The target was a protein from Pseudomonadota containing a regulator of ribonuclease activity B domain.

Target sequence: MLRDYSQFPDDENGGVLWGMDQDGDDLEIPREMDFSVIFPSEEGALKFATQLLRDGQKVSFAPYEGNAELPWQVQAHPFMVPTHENITGYEEELAKAAKLFGGRNDGWGCVSQCALPE

Starting minibinder, 82 residues: RRVWRGSDPEEAARLQRRLDEAWAVYRPEIRYHFAEVDALAAGGLSEEEAERRIRDFLRVTLRKAAEHREAIQSVYPVSLQR

Predicted complex (target, then binder):
């Protein structure tokens, strides 16, 4: 199938989404996402989490072993259709909110919906 | 590009239902705690102390939430972009 660059732009998120589509993931199905933000301090991470929770956003909080300088992770779990616009726009929102507390985005993921073997 | 393969959708769905059940409990507890601290702040508790109380509560509660989330995340990549 030919890649539709309006749906799968030529950037990192577009490439990931195109790969999911090629593997049989039905990207029209909304699902609970994982967006990772990592922080240098527990206090900053929990202040960020408070901000999201007051806005009604489900989150989780744990130590993070993937970066010694940013050892605290907050994940946000929005329920969304995983379009390029939705994912990229939400990453921008998280980055803006995390900046005050020294945090930065560390990626995103979700459970595949109807994924097939290669 | 990493996508979850060799899926066990029944197990993923079961884990998601347990997470949903847990959040049905956590969400009102969090809402109640925020309301309680907000009321104390209106009565004179300092902003710094109010923030500290909220952080102490969330440290415990959100760690419990993370345990449920970690079980789900064991069946797909944590990050698809990094």
């Amino acid at each position: 199938m030919l890649r539709d660059y309006s749906q799968f732009p030529d950037d990192e998120n577009g490439g990931v989404l195109w790969g999911m589509d090629q593997d049989g993931d039905d990207l029209e199905i909304p699902r609970e996402m994982d967006f990772s933000v990592i922080f240098p301090s527990e206090e900053g991470a929990l202040k960020f989490a408070t901000q999201l929770l007051r806005d009604g956003q489900k989150v989780s909080f744990a130590p993070y072993e993937g970066n010694a300088e940013l050892p605290w992770q907050v994940q946000a779990h929005p329920f969304m259709v995983p379009t390029h616009e939705n994912i990229t726009g939400y990453e921008e929102e998280l980055a803006k909110a995390a900046k005050l507390f020294g945090g930065r985005n560390d990626g995103w993921g979700c459970v595949s919906q109807c994924a097939l073997p290669e | 590009r990493r996508v979850w393969r060799g899926s066990d959708p029944e197990e993923a769905a079961r884990l998601q239902r347990r997470l949903d059940e847990a959040w049905a409990v956590y969400r009102p507890e969090i809402r109640y705690h925020f309301a309680e601290v907000d009321a104390l702040a209106a009565g004179g508790l300092s902003e710094e102390e109010a923030e500290r109380r909220i952080r102490d509560f969330l440290r415990v509660t959100l760690r419990k939430a993370a345990e449920h989330r970690e079980a789900i995340q064991s069946v797909y990549p944590v990050s698809l972009q990094r």

The site spanned a target helix bearing L46, T50 and L53, a strand running through V59, S60 and F61, and further strand and loop residues including E32, D34, H77 and V111. All structures and outcomes were computed, with no measured affinities behind them. Each mutant was made from the running best, initially the starting design, and compared with it.

Q81E changed a binder loop glutamine that only grazed target E12. Predicted affinity stayed about level, and the edit was dropped. The glutamate lay against target V16, while binder Y76 lost its hydrogen bond to target D34.

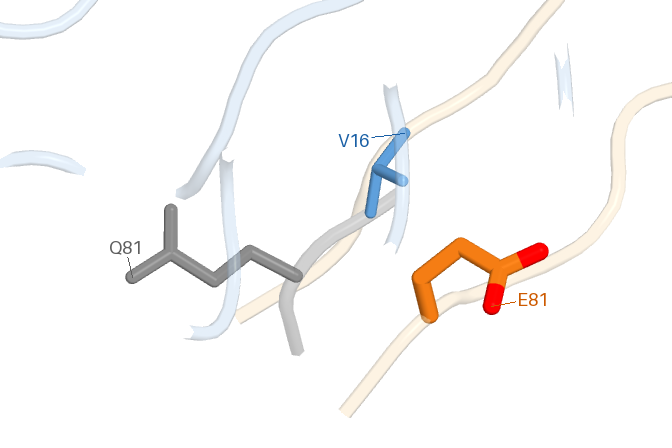
Q81E near target V16, with the old binder overlaid on the new pose, the old side chain gray, the new one orange and target residues blue. Only one of the repeated predictions is pictured each time, with dashes for its possible hydrogen bonds; the text follows the consensus of the predictions, so the two can differ.

R59F replaced an arginine in the binder's second helix that formed a salt bridge with target E42. With little change in predicted affinity, arginine stayed. The ring touched target E42, L46 and F61, so added packing may have offset the lost charge pair.

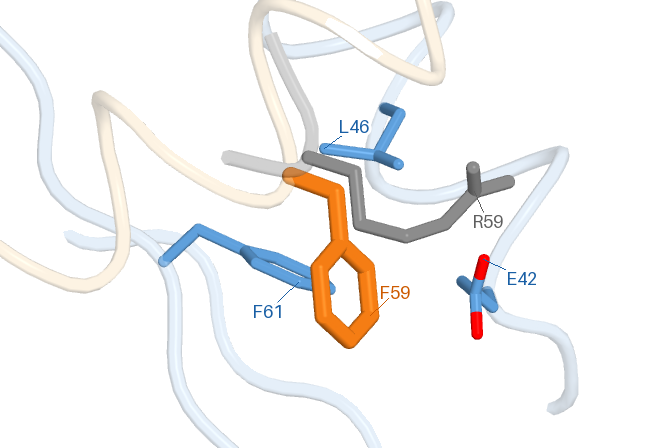
R59F with target E42, L46 and F61.

D20T removed a first-helix aspartate that sat near the like charge of target E32. Predicted affinity decreased, and the edit was discarded. Threonine found no stable partner, and the binder shifted, losing hydrogen bonds to target E32, D34 and Q75. Those losses may have outweighed both the relief of repulsion and some new packing elsewhere.

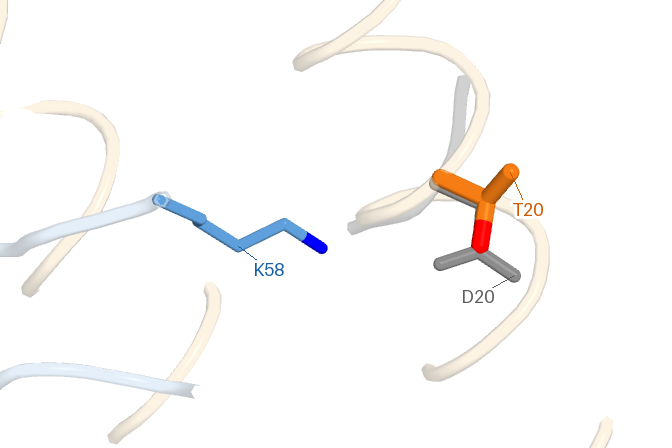
D20T with target K58.

R82H altered the binder's terminal residue, which had no lasting target contact. The mutant was about even in predicted affinity and was set aside. Histidine merely brushed target E12, probably too lightly to matter.

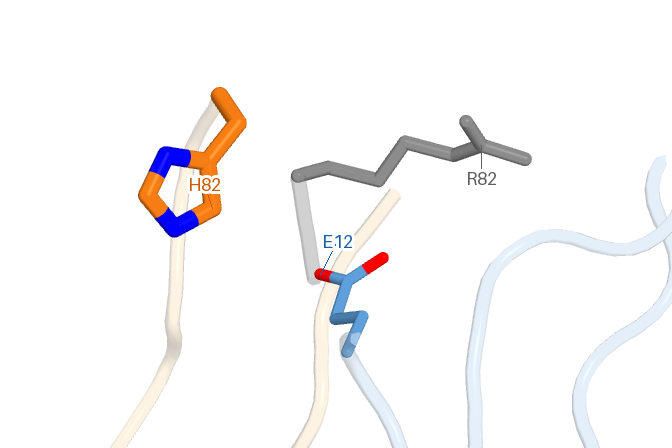
R82H near target E12, with the old binder overlaid on the new pose.

R63S shortened a second-helix residue resting on target F61 and P63. Predicted affinity hardly moved, so the running best stood. Serine only skimmed target F61, but a shift in pose brought binder W4 against target S112 and binder V78 against target C110, perhaps compensating.

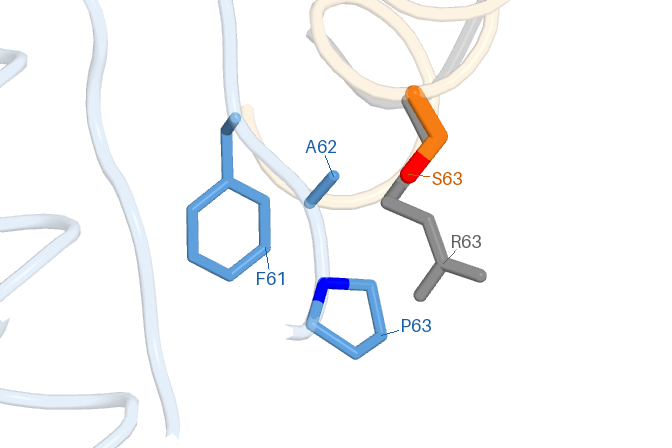
R63S with target F61, A62 and P63.

L80F enlarged a binder loop leucine in faint contact with target V16. Predicted affinity increased, and this mutant became the running best. The ring settled against target W108 and G109. Elsewhere, binder L62 and A65 met target S60, and binder L62 gained a backbone hydrogen bond with target F61, although hydrogen bonds to target H77 and D34 were lost. The broader aromatic surface plausibly anchored a loosely held loop.

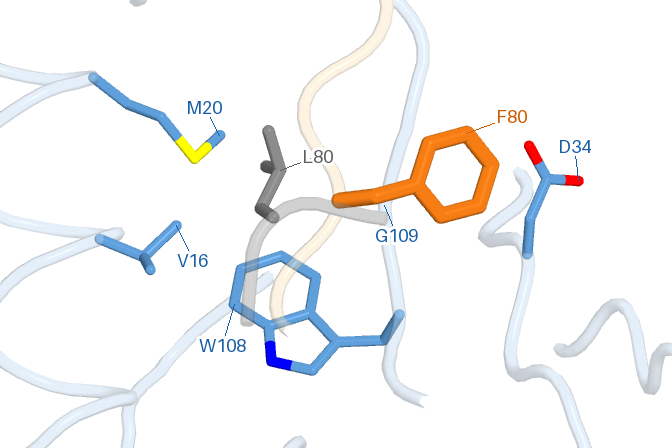
L80F with target V16, M20, D34, W108 and G109.

L62R put a charge in the second helix, where leucine contacted target L53, V59, S60 and F61. Predicted affinity decreased sharply, and leucine was retained. The mutant could not be placed reliably on the target, leaving no contacts to interpret. A long, charged side chain was probably a poor match for this largely nonpolar patch.

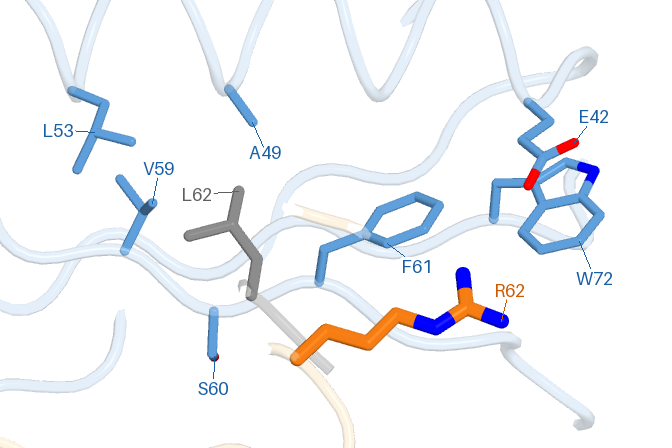
L62R with target residues including L53, V59, S60 and F61.

R69P replaced a second-helix arginine that made salt bridges with target E32 and D34, hydrogen-bonded to the E32 backbone and leaned on target H77. A large decrease in predicted affinity ruled the edit out. Proline held no steady contact, the pose moved, and binder L62 parted from target L53 and S60. Lacking a backbone amide hydrogen, proline likely disturbed the helix.

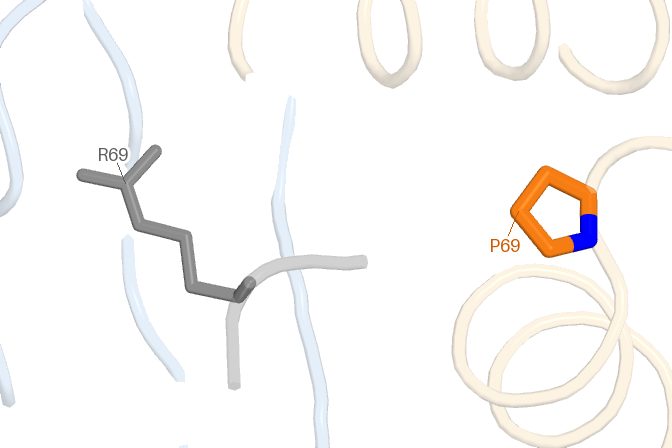
R69P, with the old binder overlaid on the new pose and no target residue near enough to draw.

L62F introduced a ring in place of the leucine seated among target L53, V59, S60 and F61. Predicted affinity decreased greatly, and the edit was rejected. Phenylalanine reached target L46 and A49 but gave up target S60 and the backbone hydrogen bond with target F61. Its bulk may have pushed the binder helix away from the target strand.

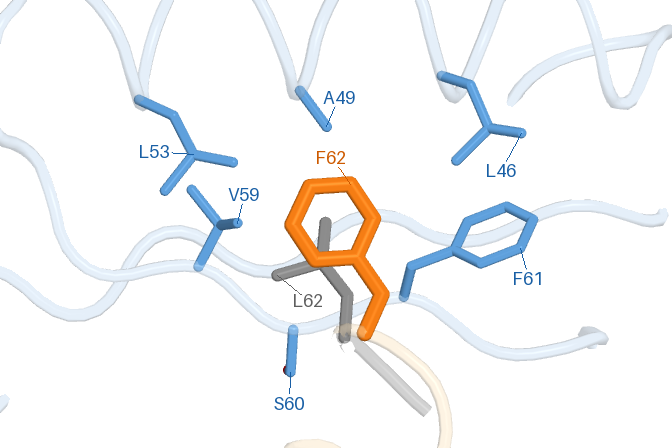
L62F with target L46, A49, L53, V59, S60 and F61.

R69V put a small nonpolar residue where arginine paired with target E32 and D34 and touched target H77. The result was an increase in predicted affinity, making L80F/R69V the running best. Valine kept the contact with target H77, and binder L19 now met target K58. The salt bridges were apparently dispensable, perhaps because they did not repay the cost of immobilizing arginine and stripping away its water.

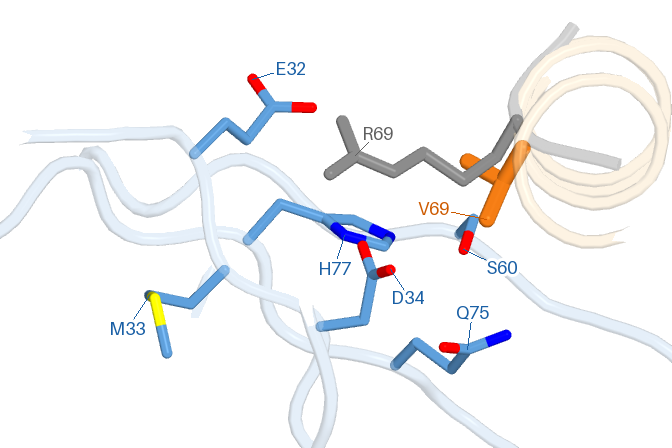
R69V with target residues including E32, D34, Q75 and H77.

V78W enlarged a binder loop valine lying against target G109 and C110. No clear change in predicted affinity followed, and valine stayed. Tryptophan spread over a wider target surface, including D34, Q75 and W108, while binder F80 lost target G109. The two rings may have competed for the same area.

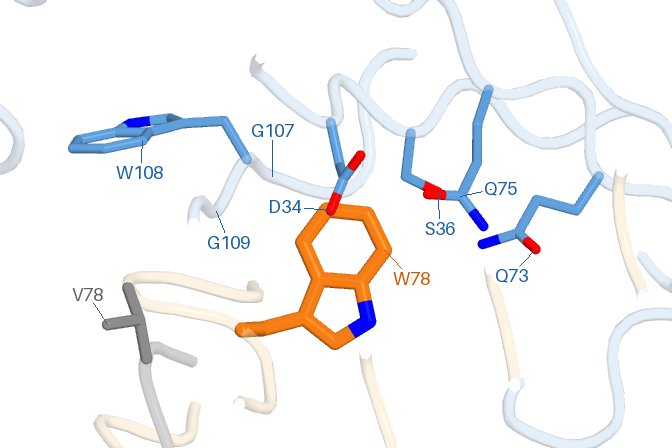
V78W with target residues including D34, S36, Q75, W108 and G109.

R82F replaced the terminal arginine, which now lightly touched target D106 and G107. Predicted affinity was essentially unchanged, and the edit was not kept. The new ring met target E12 and W108 as binder F80 left target W108 and G109, suggesting that one contact had been traded for another.

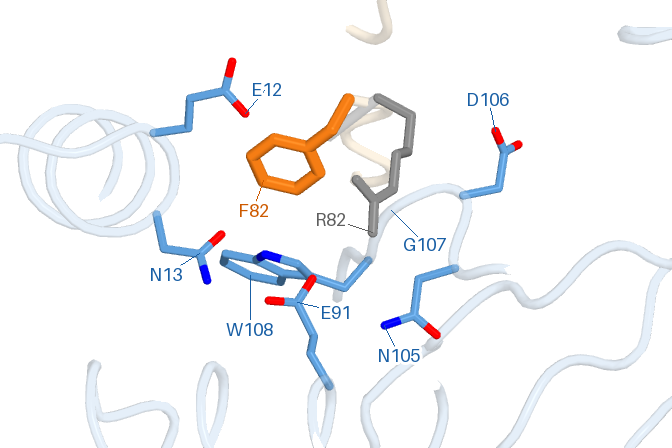
R82F with target residues including E12, D106, G107 and W108.

V3R changed a loop residue near the binder's N terminus that had no consistent target partner. The running best remained, as predicted affinity was similar. Arginine formed a salt bridge with target D23, a kind of pairing that may add little when exposed to water.

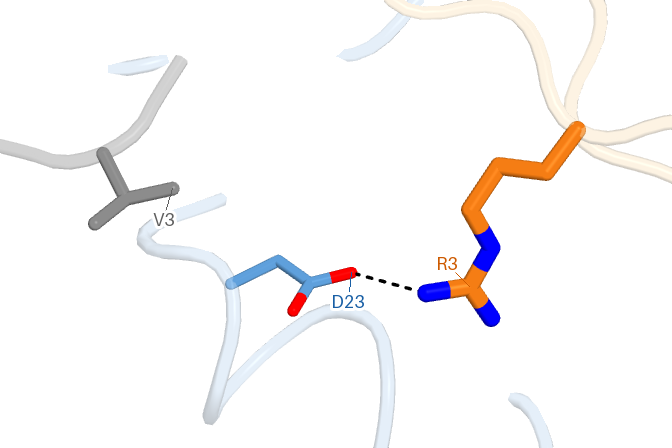
V3R near target D23, with the old binder overlaid on the new pose.

W23Q exchanged a first-helix tryptophan, lying across target L53 and K58, for a smaller polar residue. Predicted affinity decreased steeply, so tryptophan was kept. Glutamine held target K58 but not L53, and binder L62 lost its backbone hydrogen bond with target F61. The large ring probably both covered target L53 and steadied neighboring contacts.

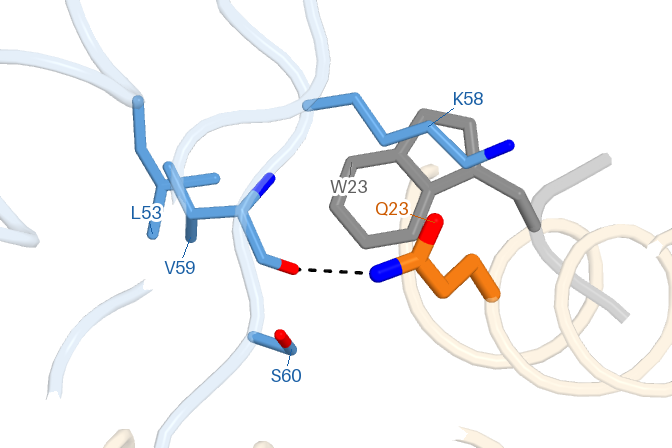
W23Q with target L53, K58, V59 and S60.

W23F substituted a smaller aromatic ring for the same tryptophan over target L53 and K58. This decreased predicted affinity, though less than glutamine had, and was dropped. Phenylalanine also missed target L53, and binder L19 came away from target K58. An aromatic ring seemed insufficient without tryptophan's reach.

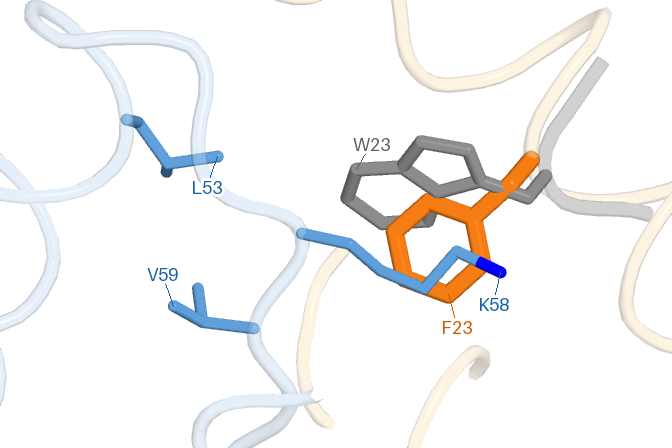
W23F with target L53, K58 and V59.

Q81S trimmed the binder loop glutamine, now just within reach of target E12, D106 and G107. Predicted affinity held roughly steady, and glutamine remained. Serine made similarly faint contacts with target N13, D106, G107 and W108, consistent with a peripheral position.

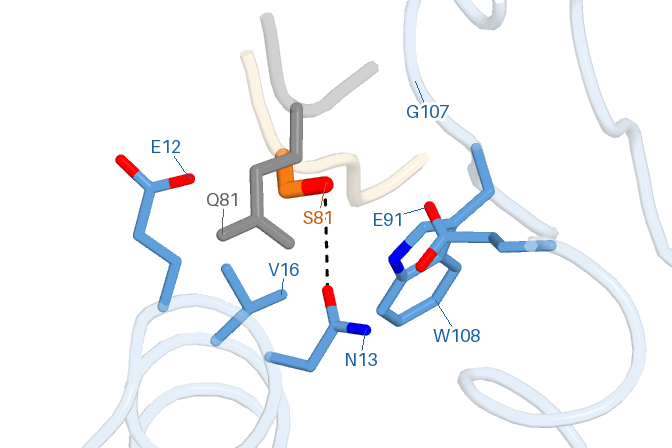
Q81S with target residues including E12, N13, G107 and W108.

L62V shortened the second-helix leucine that contacted target L53, V59, S60 and F61. There was a large decrease in predicted affinity, and the edit was discarded. Valine preserved the strand contacts and backbone hydrogen bond but lost target L53, while binder L19 lost target K58. It was probably too short to bridge the target's strand and helix.

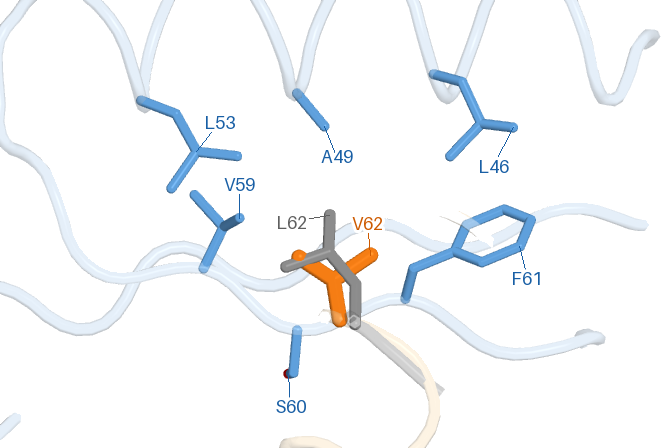
L62V with target L46, A49, L53, V59, S60 and F61.

The best design overall was L80F/R69V, with a confidently modelled interface and a large increase in predicted affinity over the start.

Final sequence: RRVWRGSDPEEAARLQRRLDEAWAVYRPEIRYHFAEVDALAAGGLSEEEAERRIRDFLRVTLRKAAEHVEAIQSVYPVSFQR

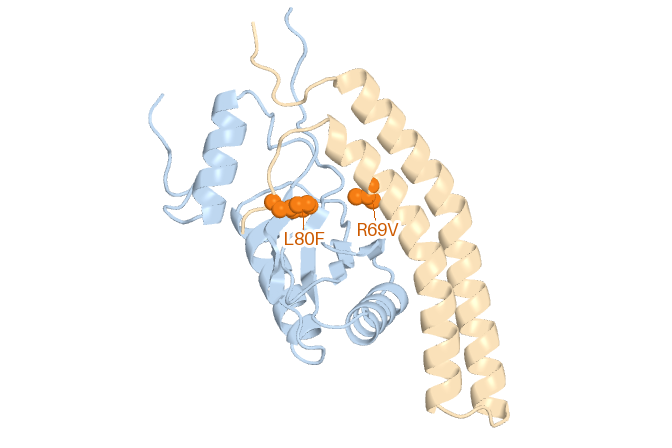
The final complex, with the target pale blue, the binder pale orange and side chains that differ from the start as orange spheres.

The predictions favored closely fitted nonpolar packing on this target. Binder position 62 did best with leucine, spanning target L53 and the V59 to F61 strand, and position 23 with tryptophan, covering target L53 and K58. Phenylalanine was preferred at binder position 80, against target W108 and G109, and compact valine at position 69, against target H77. Polar contacts surrounded this packing, including hydrogen bonds from binder Q16 to target E32 and from binder Q73 to target D34 and Q75, though neither position was edited.

On the binder, the predictions disfavored a charged, bulkier or shorter residue at 62, a smaller one at 23, proline at 69 and threonine in place of D20. The edits tried at 3, 59, 63, 78, 81 and 82 made little difference, even where they added contacts.